User: How does this starting nanobody sit on its target, a STAS domain-containing protein from Vibrio?

Target: MNIKIEFAYLVDHVGVEEAETLLTWMESTPGSSVNLKHCKHVHSAVLQALMYEKPRVTVLPNDPELKQWLSAANIIGKGESSHV

Nanobody: QVQLVESGGGLVQAGGSLRLSCAASGYTSYIYVTGWFRQAPGKEREGVAAMDKNGAIILYADSVKGRFTISRDKGKNTVYLQMDSLKPEDTATYYCAAGDTGWSIHDYTHWGQGTQVTVSS

Structure prediction before any mutation:
Amino acid sequence: MNIKIEFAYLVDHVGVEEAETLLTWMESTPGSSVNLKHCKHVHSAVLQALMYEKPRVTVLPNDPELKQWLSAANIIGKGESSHV
Amino acid sequence: QVQLVESGGGLVQAGGSLRLSCAASGYTSYIYVTGWFRQAPGKEREGVAAMDKNGAIILYADSVKGRFTISRDKGKNTVYLQMDSLKPEDTATYYCAAGDTGWSIHDYTHWGQGTQVTVSS
């Protein structure tokens, strides 16, 4: 019995070196999810991987600029975050 | 050639903690992913936690999320697994594994010999 690793934290700066391995993981892991709480930046290749695979985002990034970019790329929901 | 050596295993009571270490030596420049796997007697080897060499991608099995923490030394080829709130079902041989780009058990090309963790009730 294999327990699948279906959950990842993306931390701080996720660069081009991470793009291939992240994409490979998401492709092999249906239902994969990511926690972006401490993610500050993603390289454009990583952004493209997230746009393609559209993993479930369990926690939105704290960084407001990254949150806006991910919303514009349809990786996270728009206008649903608390404005209060 | 790469060698992986685990240490830090032992016998501990439920609720206790252990910290495992995995030291890599040899031609480590191509190692990108390091992970921890475990195997209980009569069961298949399963993934526990993994991270890339930059610490930017960190993976946990659902069964250990919140209890185990994978980490690494800056600039060193040593990866740790801090195991807190241990349960009897965590009893297994824990293996360190390393590979290039994949995260599945078959993508890890180098394995340690394992360290035993036994959690008594």
């Amino acid at each position: 019995m294999n327990i699948k690793i279906e959950f990842a934290y993306l931390v701080d700066h996720v660069g081009v070196e991470e793009a291939e391995t992240l994409l490979t993981w998401m492709e092999s892991t249906p239902g994969s999810s990511v926690n972006l709480k401490h993610c500050k930046h993603v390289h454009s290749a990583v952004l493209q991987a997230l746009m393609y695979e559209k993993p479930r985002v369990t926690v939105l990034p704290n960084d407001p600029e990254l949150k806006q970019w991910l919303s514009a790329a349809n990786i996270i929901g728009k206008g649903e975050s608390s404005h209060v | 050639q790469v060698q992986l050596v685990e240490s830090g295993g032992g016998l501990v009571q439920a609720g206790g903690s252990l910290r495992l270490s995995c030291a890599a030596s040899g031609y480590t420049s191509y190692i990108y992913v390091t992970g921890w796997f475990r195997q209980a007697p009569g069961k298949e080897r399963e993934g526990v936690a993994a991270m890339d060499k930059n610490g930017a991608i960190i993976l946990y099995a659902d069964s250990v999320k919140g209890r185990f923490t994978i980490s690494r030394d800056k600039g060193k080829n040593t990866v740790y697994l801090q195991m807190d709130s241990l349960k009897p079902e965590d009893t297994a041989t824990y293996y360190c594994a390393a590979g290039d780009t994949g995260w599945s058990i078959h993508d890890y090309t180098h394995w340690g010999q394992g360290t035993q963790v036994t959690v008594s009730s």

Reply: Every structure and outcome here is computed, not measured. Numbering is sequential, not by antibody convention. The binder's CDR2 pairs backbones with a target strand, Ala56 with Val11 and Ile58 with Tyr9. Binder Ile57 and Leu59 nestle between that strand and a helix, whose Glu17 and Glu18 hydrogen-bond to binder Asn54. CDR3's Trp103 lies against the helix's Thr21 and Trp25.

User: Where does the binder variant p.Gly55Ala stand against the start?

Reply: Ahead in predicted binding, so it becomes the current lead. Either residue only grazes target Val11, though binder Asn54 now rests against target Glu18. Alanine may steady CDR2 by restricting its backbone.

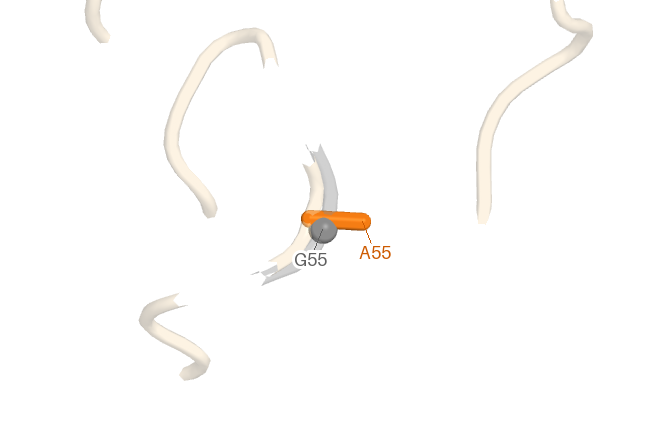
The p.Gly55Ala site, with old side chains gray, new ones orange and target residues blue throughout the close-ups, though none is near enough here. Throughout, dashed lines are the polar contacts of just the one model drawn; the text goes by what most predictions agree on, which may be fewer bonds.

User: Do p.Ile57Ser and p.Thr101Val together make it stick better?

Reply: No, predicted binding is far worse. Ile57 touches target Leu10, Glu18 and Leu22, and Thr101 touches target Thr21, but the variant has no reliable placement. Small, polar serine plausibly suits that greasy patch poorly, although neither substitution is isolated.

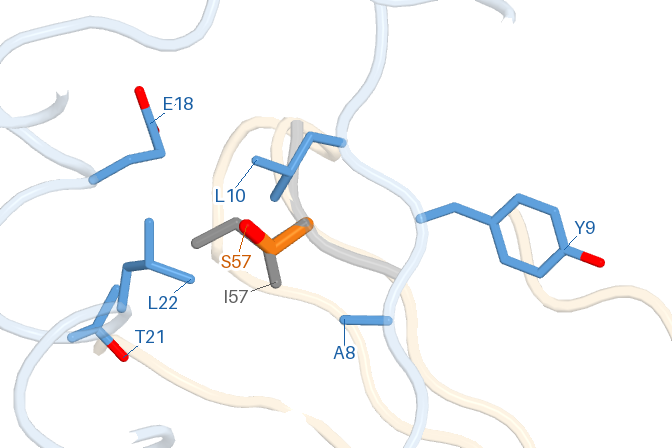
The p.Ile57Ser substitution, overlaid on the earlier pose, with target Leu10, Glu18, Thr21 and Leu22.

User: Does p.Ile105Val compromise binding?

Reply: No, it is predicted to match the current lead, which stays. Shorter valine gives up this CDR3 position's contact with target Met1, suggesting that contact matters little.

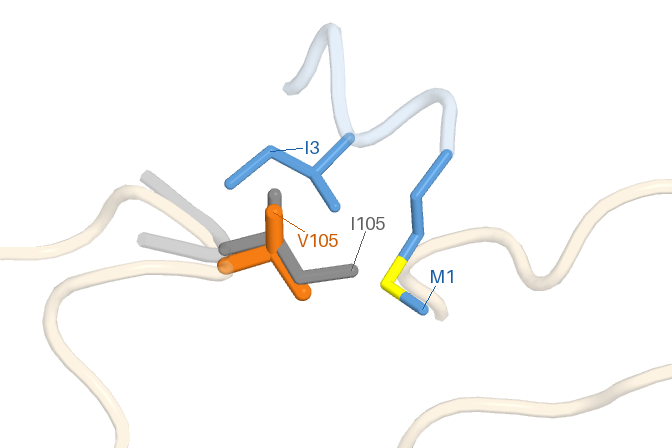
The p.Ile105Val substitution with target Met1 and Ile3.

User: Does p.Ala55Gln affect binding?

Reply: It doesn't appear to in the predictions, so alanine stays. Glutamine also just brushes target Val11, and its longer, polar side chain finds no new partner.

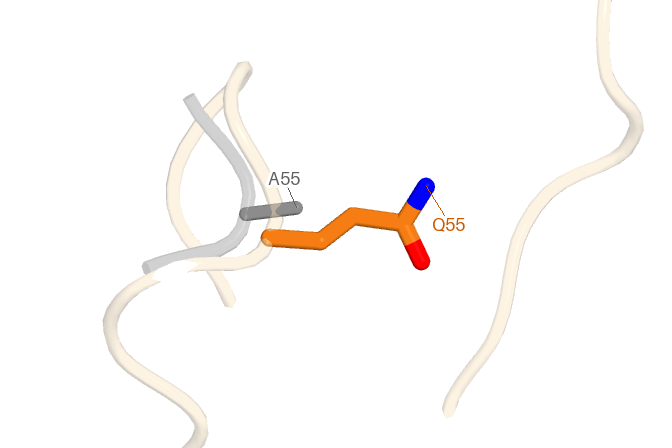
The p.Ala55Gln site, with no target residue close enough to draw.

User: Would p.Asn54Tyr with p.Leu59Phe leave binding unaffected?

Reply: No, predicted binding drops. Asn54's hydrogen bonds to target Glu17 and Glu18, and Leu59's fit against target Ile5, Ala8 and Trp25, give way to an uncertain pose. Either aromatic ring might be too bulky; the pair cannot tell us which.

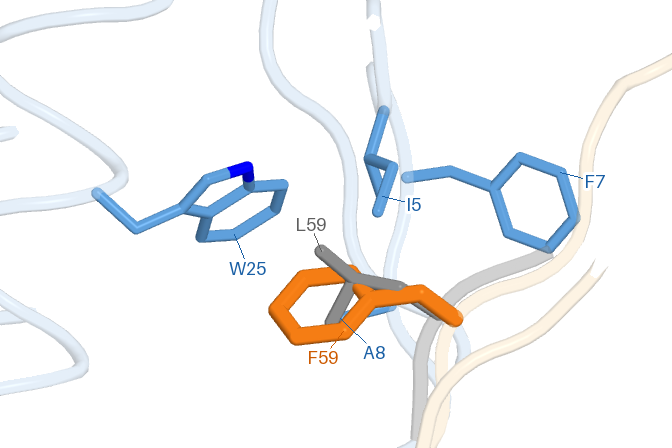
The p.Leu59Phe substitution with target Ile5, Phe7, Ala8 and Trp25.

User: What does p.Asp52Tyr do to affinity?

Reply: It lowers predicted affinity. CDR2's Asp52 sits against target Glu18 despite their shared negative charge, yet tyrosine yields no dependable pose. Charge relief alone is evidently insufficient.

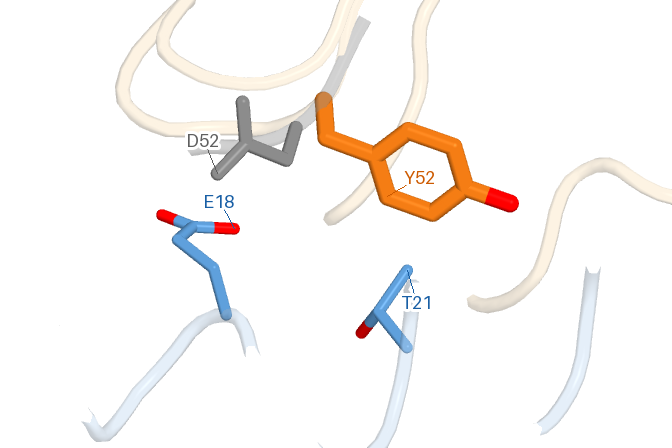
The p.Asp52Tyr substitution with target Glu18 and Thr21.

User: Where does p.His106Phe stand against the current lead?

Reply: Ahead in predicted binding, and it is kept. Histidine at this CDR3 position has no lasting contact, whereas phenylalanine settles against target Ile3 and Ser28, probably burying nonpolar surface. Binder Arg45 and Gly47 also gain backbone hydrogen bonds to target Asn2, while binder Tyr32 loses some helix contact.

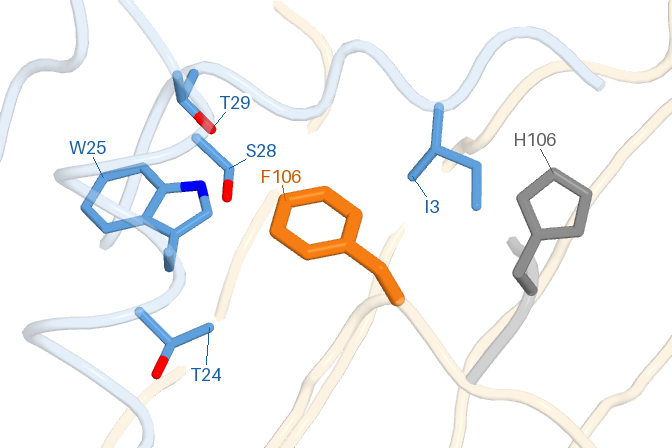
The p.His106Phe substitution, with the old binder overlaid on the new pose, and target Ile3, Thr24, Trp25, Ser28 and Thr29.

User: Does p.Phe106Tyr make it stick better?

Reply: No, predicted binding is worse, so phenylalanine stays. Tyrosine fails to hold the contacts with target Ile3 and Ser28, and binder Tyr60 loses a backbone hydrogen bond to target Glu6. The added hydroxyl seems a poor fit.

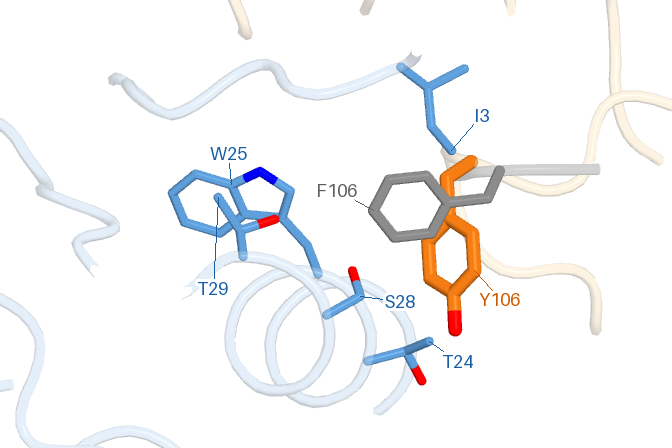
The p.Phe106Tyr substitution with target Ile3, Thr24, Trp25, Ser28 and Thr29.

User: Does p.Ile57Leu compromise binding?

Reply: No, it is a predicted improvement and joins the current lead. Both isomers touch target Leu10, Glu18, Thr21 and Leu22, so leucine's different branching may simply fit better. Binder Asp62 also gains a backbone hydrogen bond to target Glu6.

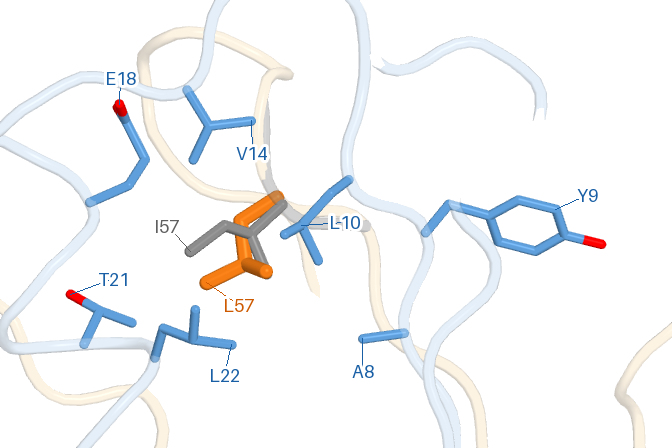
The p.Ile57Leu substitution with target Leu10, Glu18, Thr21 and Leu22.

User: Does p.Asp52Asn affect binding?

Reply: It seems to: predicted binding weakens sharply, so aspartate stays. Asparagine replaces the like-charge pairing with a hydrogen bond to target Glu18, which looks favorable. The contacts do not explain this loss.

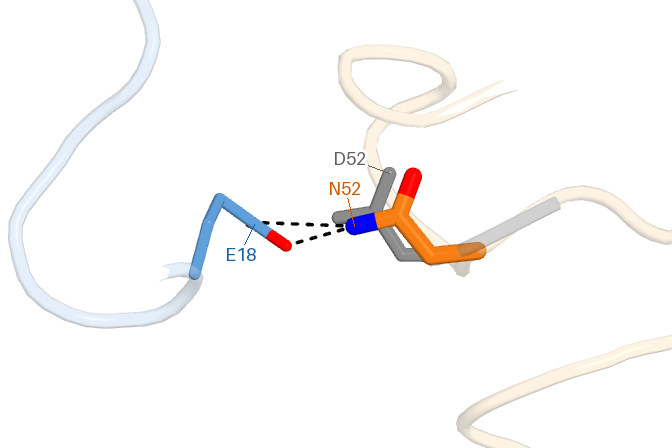
The p.Asp52Asn substitution with target Glu18.

User: Would p.Asn54Arg leave binding unaffected?

Reply: No, predicted binding rises, and arginine is carried forward. Asparagine hydrogen-bonds to target Glu18; arginine forms salt bridges with Glu17 and Glu18 and hydrogen-bonds to the target's His13 backbone. Its reach and positive charge appear to suit this acidic end of the helix.

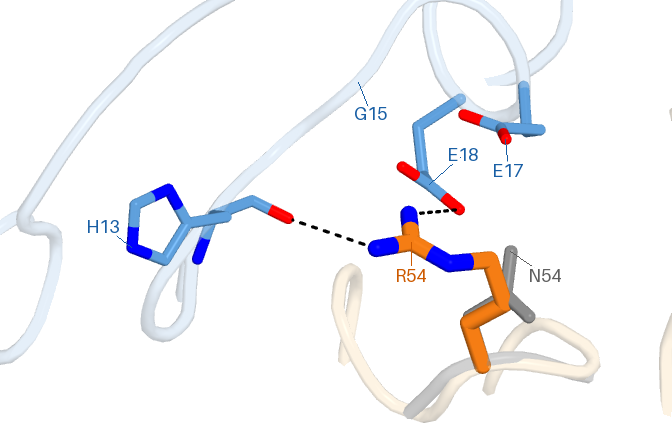
The p.Asn54Arg substitution with target His13, Gly15, Glu17 and Glu18.

User: What does p.Leu57Tyr do to affinity?

Reply: It lowers predicted affinity greatly. Leucine fits among target Leu10, Glu18, Thr21 and Leu22, while tyrosine leaves the pose unresolved. The recess probably cannot accommodate a rigid ring with a polar tip.

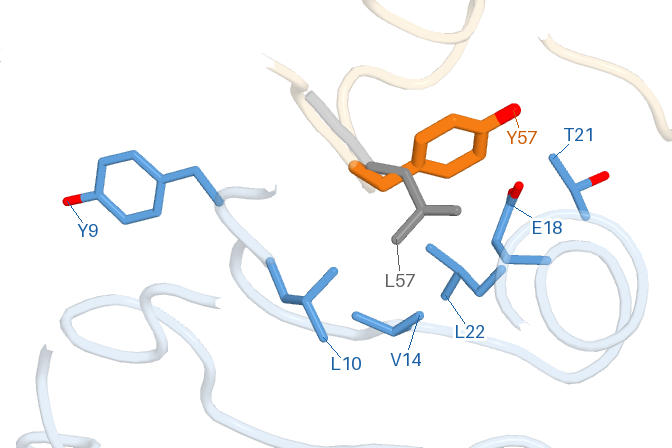
The p.Leu57Tyr substitution with target Leu10, Glu18, Thr21 and Leu22.

User: Where does p.Phe106Tyr stand now that the current lead has Leu57 and Arg54?

Reply: Far behind in predicted binding. Tyrosine keeps contact with target Ile3 and Ser28 and hydrogen-bonds to Thr29, but loses phenylalanine's contact with Trp25. The binder's backbone bonds to target Asn2 also vanish, so accommodating the hydroxyl may disturb the wider interface.

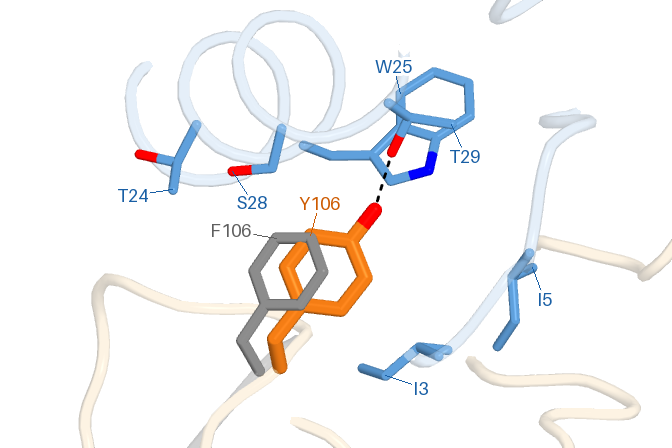
The p.Phe106Tyr substitution with target Ile3, Trp25, Ser28 and Thr29.

User: Do p.Arg54Asn and p.Ala56Ile together make it stick better?

Reply: No, predicted binding is worse. Ile56 keeps alanine's backbone bond to target Val11 and its contacts with Val14 and Glu18. Asn54 hydrogen-bonds to the target glutamates but cannot form salt bridges. That likely contributes, given the earlier comparison at 54, while isoleucine's own effect is unknown.

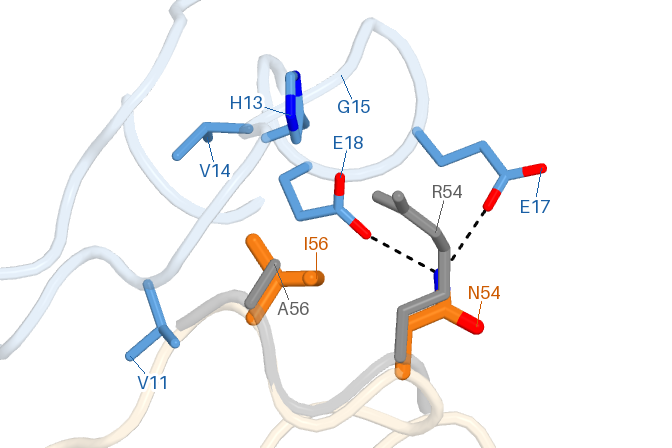
The p.Ala56Ile and p.Arg54Asn substitutions with target Val11, His13, Val14, Glu17 and Glu18.

User: Does p.Arg54Ser compromise binding?

Reply: Yes, severely in the prediction, so arginine stays. Serine manages a hydrogen bond to target Glu18, but the salt bridges and the link to target His13 disappear. Again, length and charge seem important here.

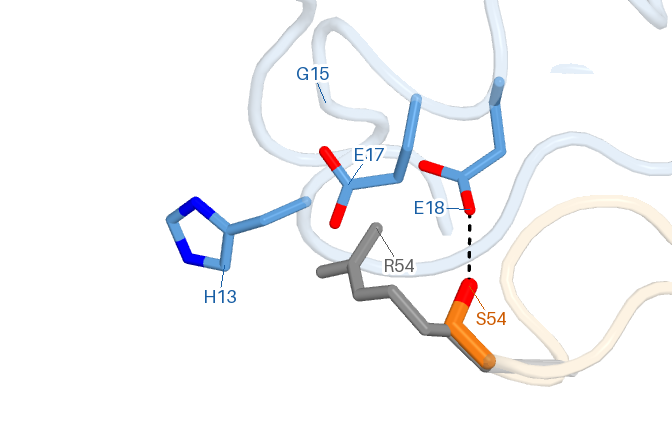
The p.Arg54Ser substitution with target His13, Gly15, Glu17 and Glu18.

User: Do p.Ile58Leu and p.Gly102Pro together affect binding?

Reply: They seem to: predicted binding improves, and both are kept. Leu58 preserves the backbone pairing with target Tyr9 and contact with Val11. Where Gly102 has no stable contact, proline rests against target Glu20 and makes a backbone hydrogen bond with Thr21, as binder Trp103 loses its own. Proline may stiffen CDR3, but neither substitution can be credited alone.

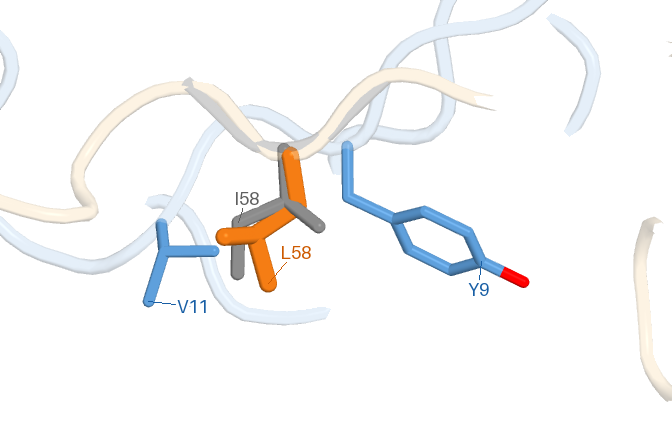
The p.Ile58Leu substitution with target Tyr9 and Val11.

User: Which design comes out best overall?

Reply: That last variant, which combines p.Asn54Arg, p.Gly55Ala, p.Ile57Leu, p.Ile58Leu, p.Gly102Pro and p.His106Phe. It is predicted to bind far better than the start, with a confidently modelled interface.

Final design: QVQLVESGGGLVQAGGSLRLSCAASGYTSYIYVTGWFRQAPGKEREGVAAMDKRAALLLYADSVKGRFTISRDKGKNTVYLQMDSLKPEDTATYYCAAGDTPWSIFDYTHWGQGTQVTVSS

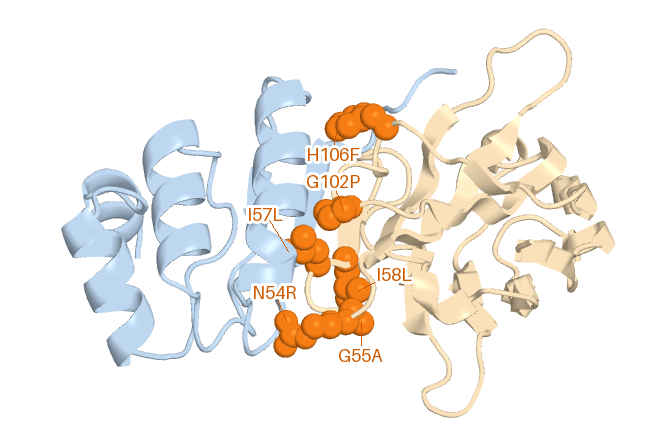
The final complex, with the target pale blue, the binder pale orange and side chains that differ from the start as orange spheres.

User: What does this target want from a binder?

Reply: The predictions favor backbone pairing along the target's Glu6 to Val11 strand through binder positions 56, 58 and 60, with framework support at target Met1 and Asn2. They favor a long, positive side chain at binder 54 facing the target's Glu17 and Glu18, leucine at 57 against its Leu10 and Leu22, and phenylalanine at 106 against its Ile3 and Trp25. Binder Leu59 also touches Trp25, and Pro102 meets the helix, though neither is tested alone.

Binder 55 accepts alanine or glutamine, and 105 tolerates valine. The predictions disfavor tyrosine at 57 or 106, short neutral residues at 54, and replacing Asp52 with asparagine or tyrosine, however awkward its charge looks beside target Glu18.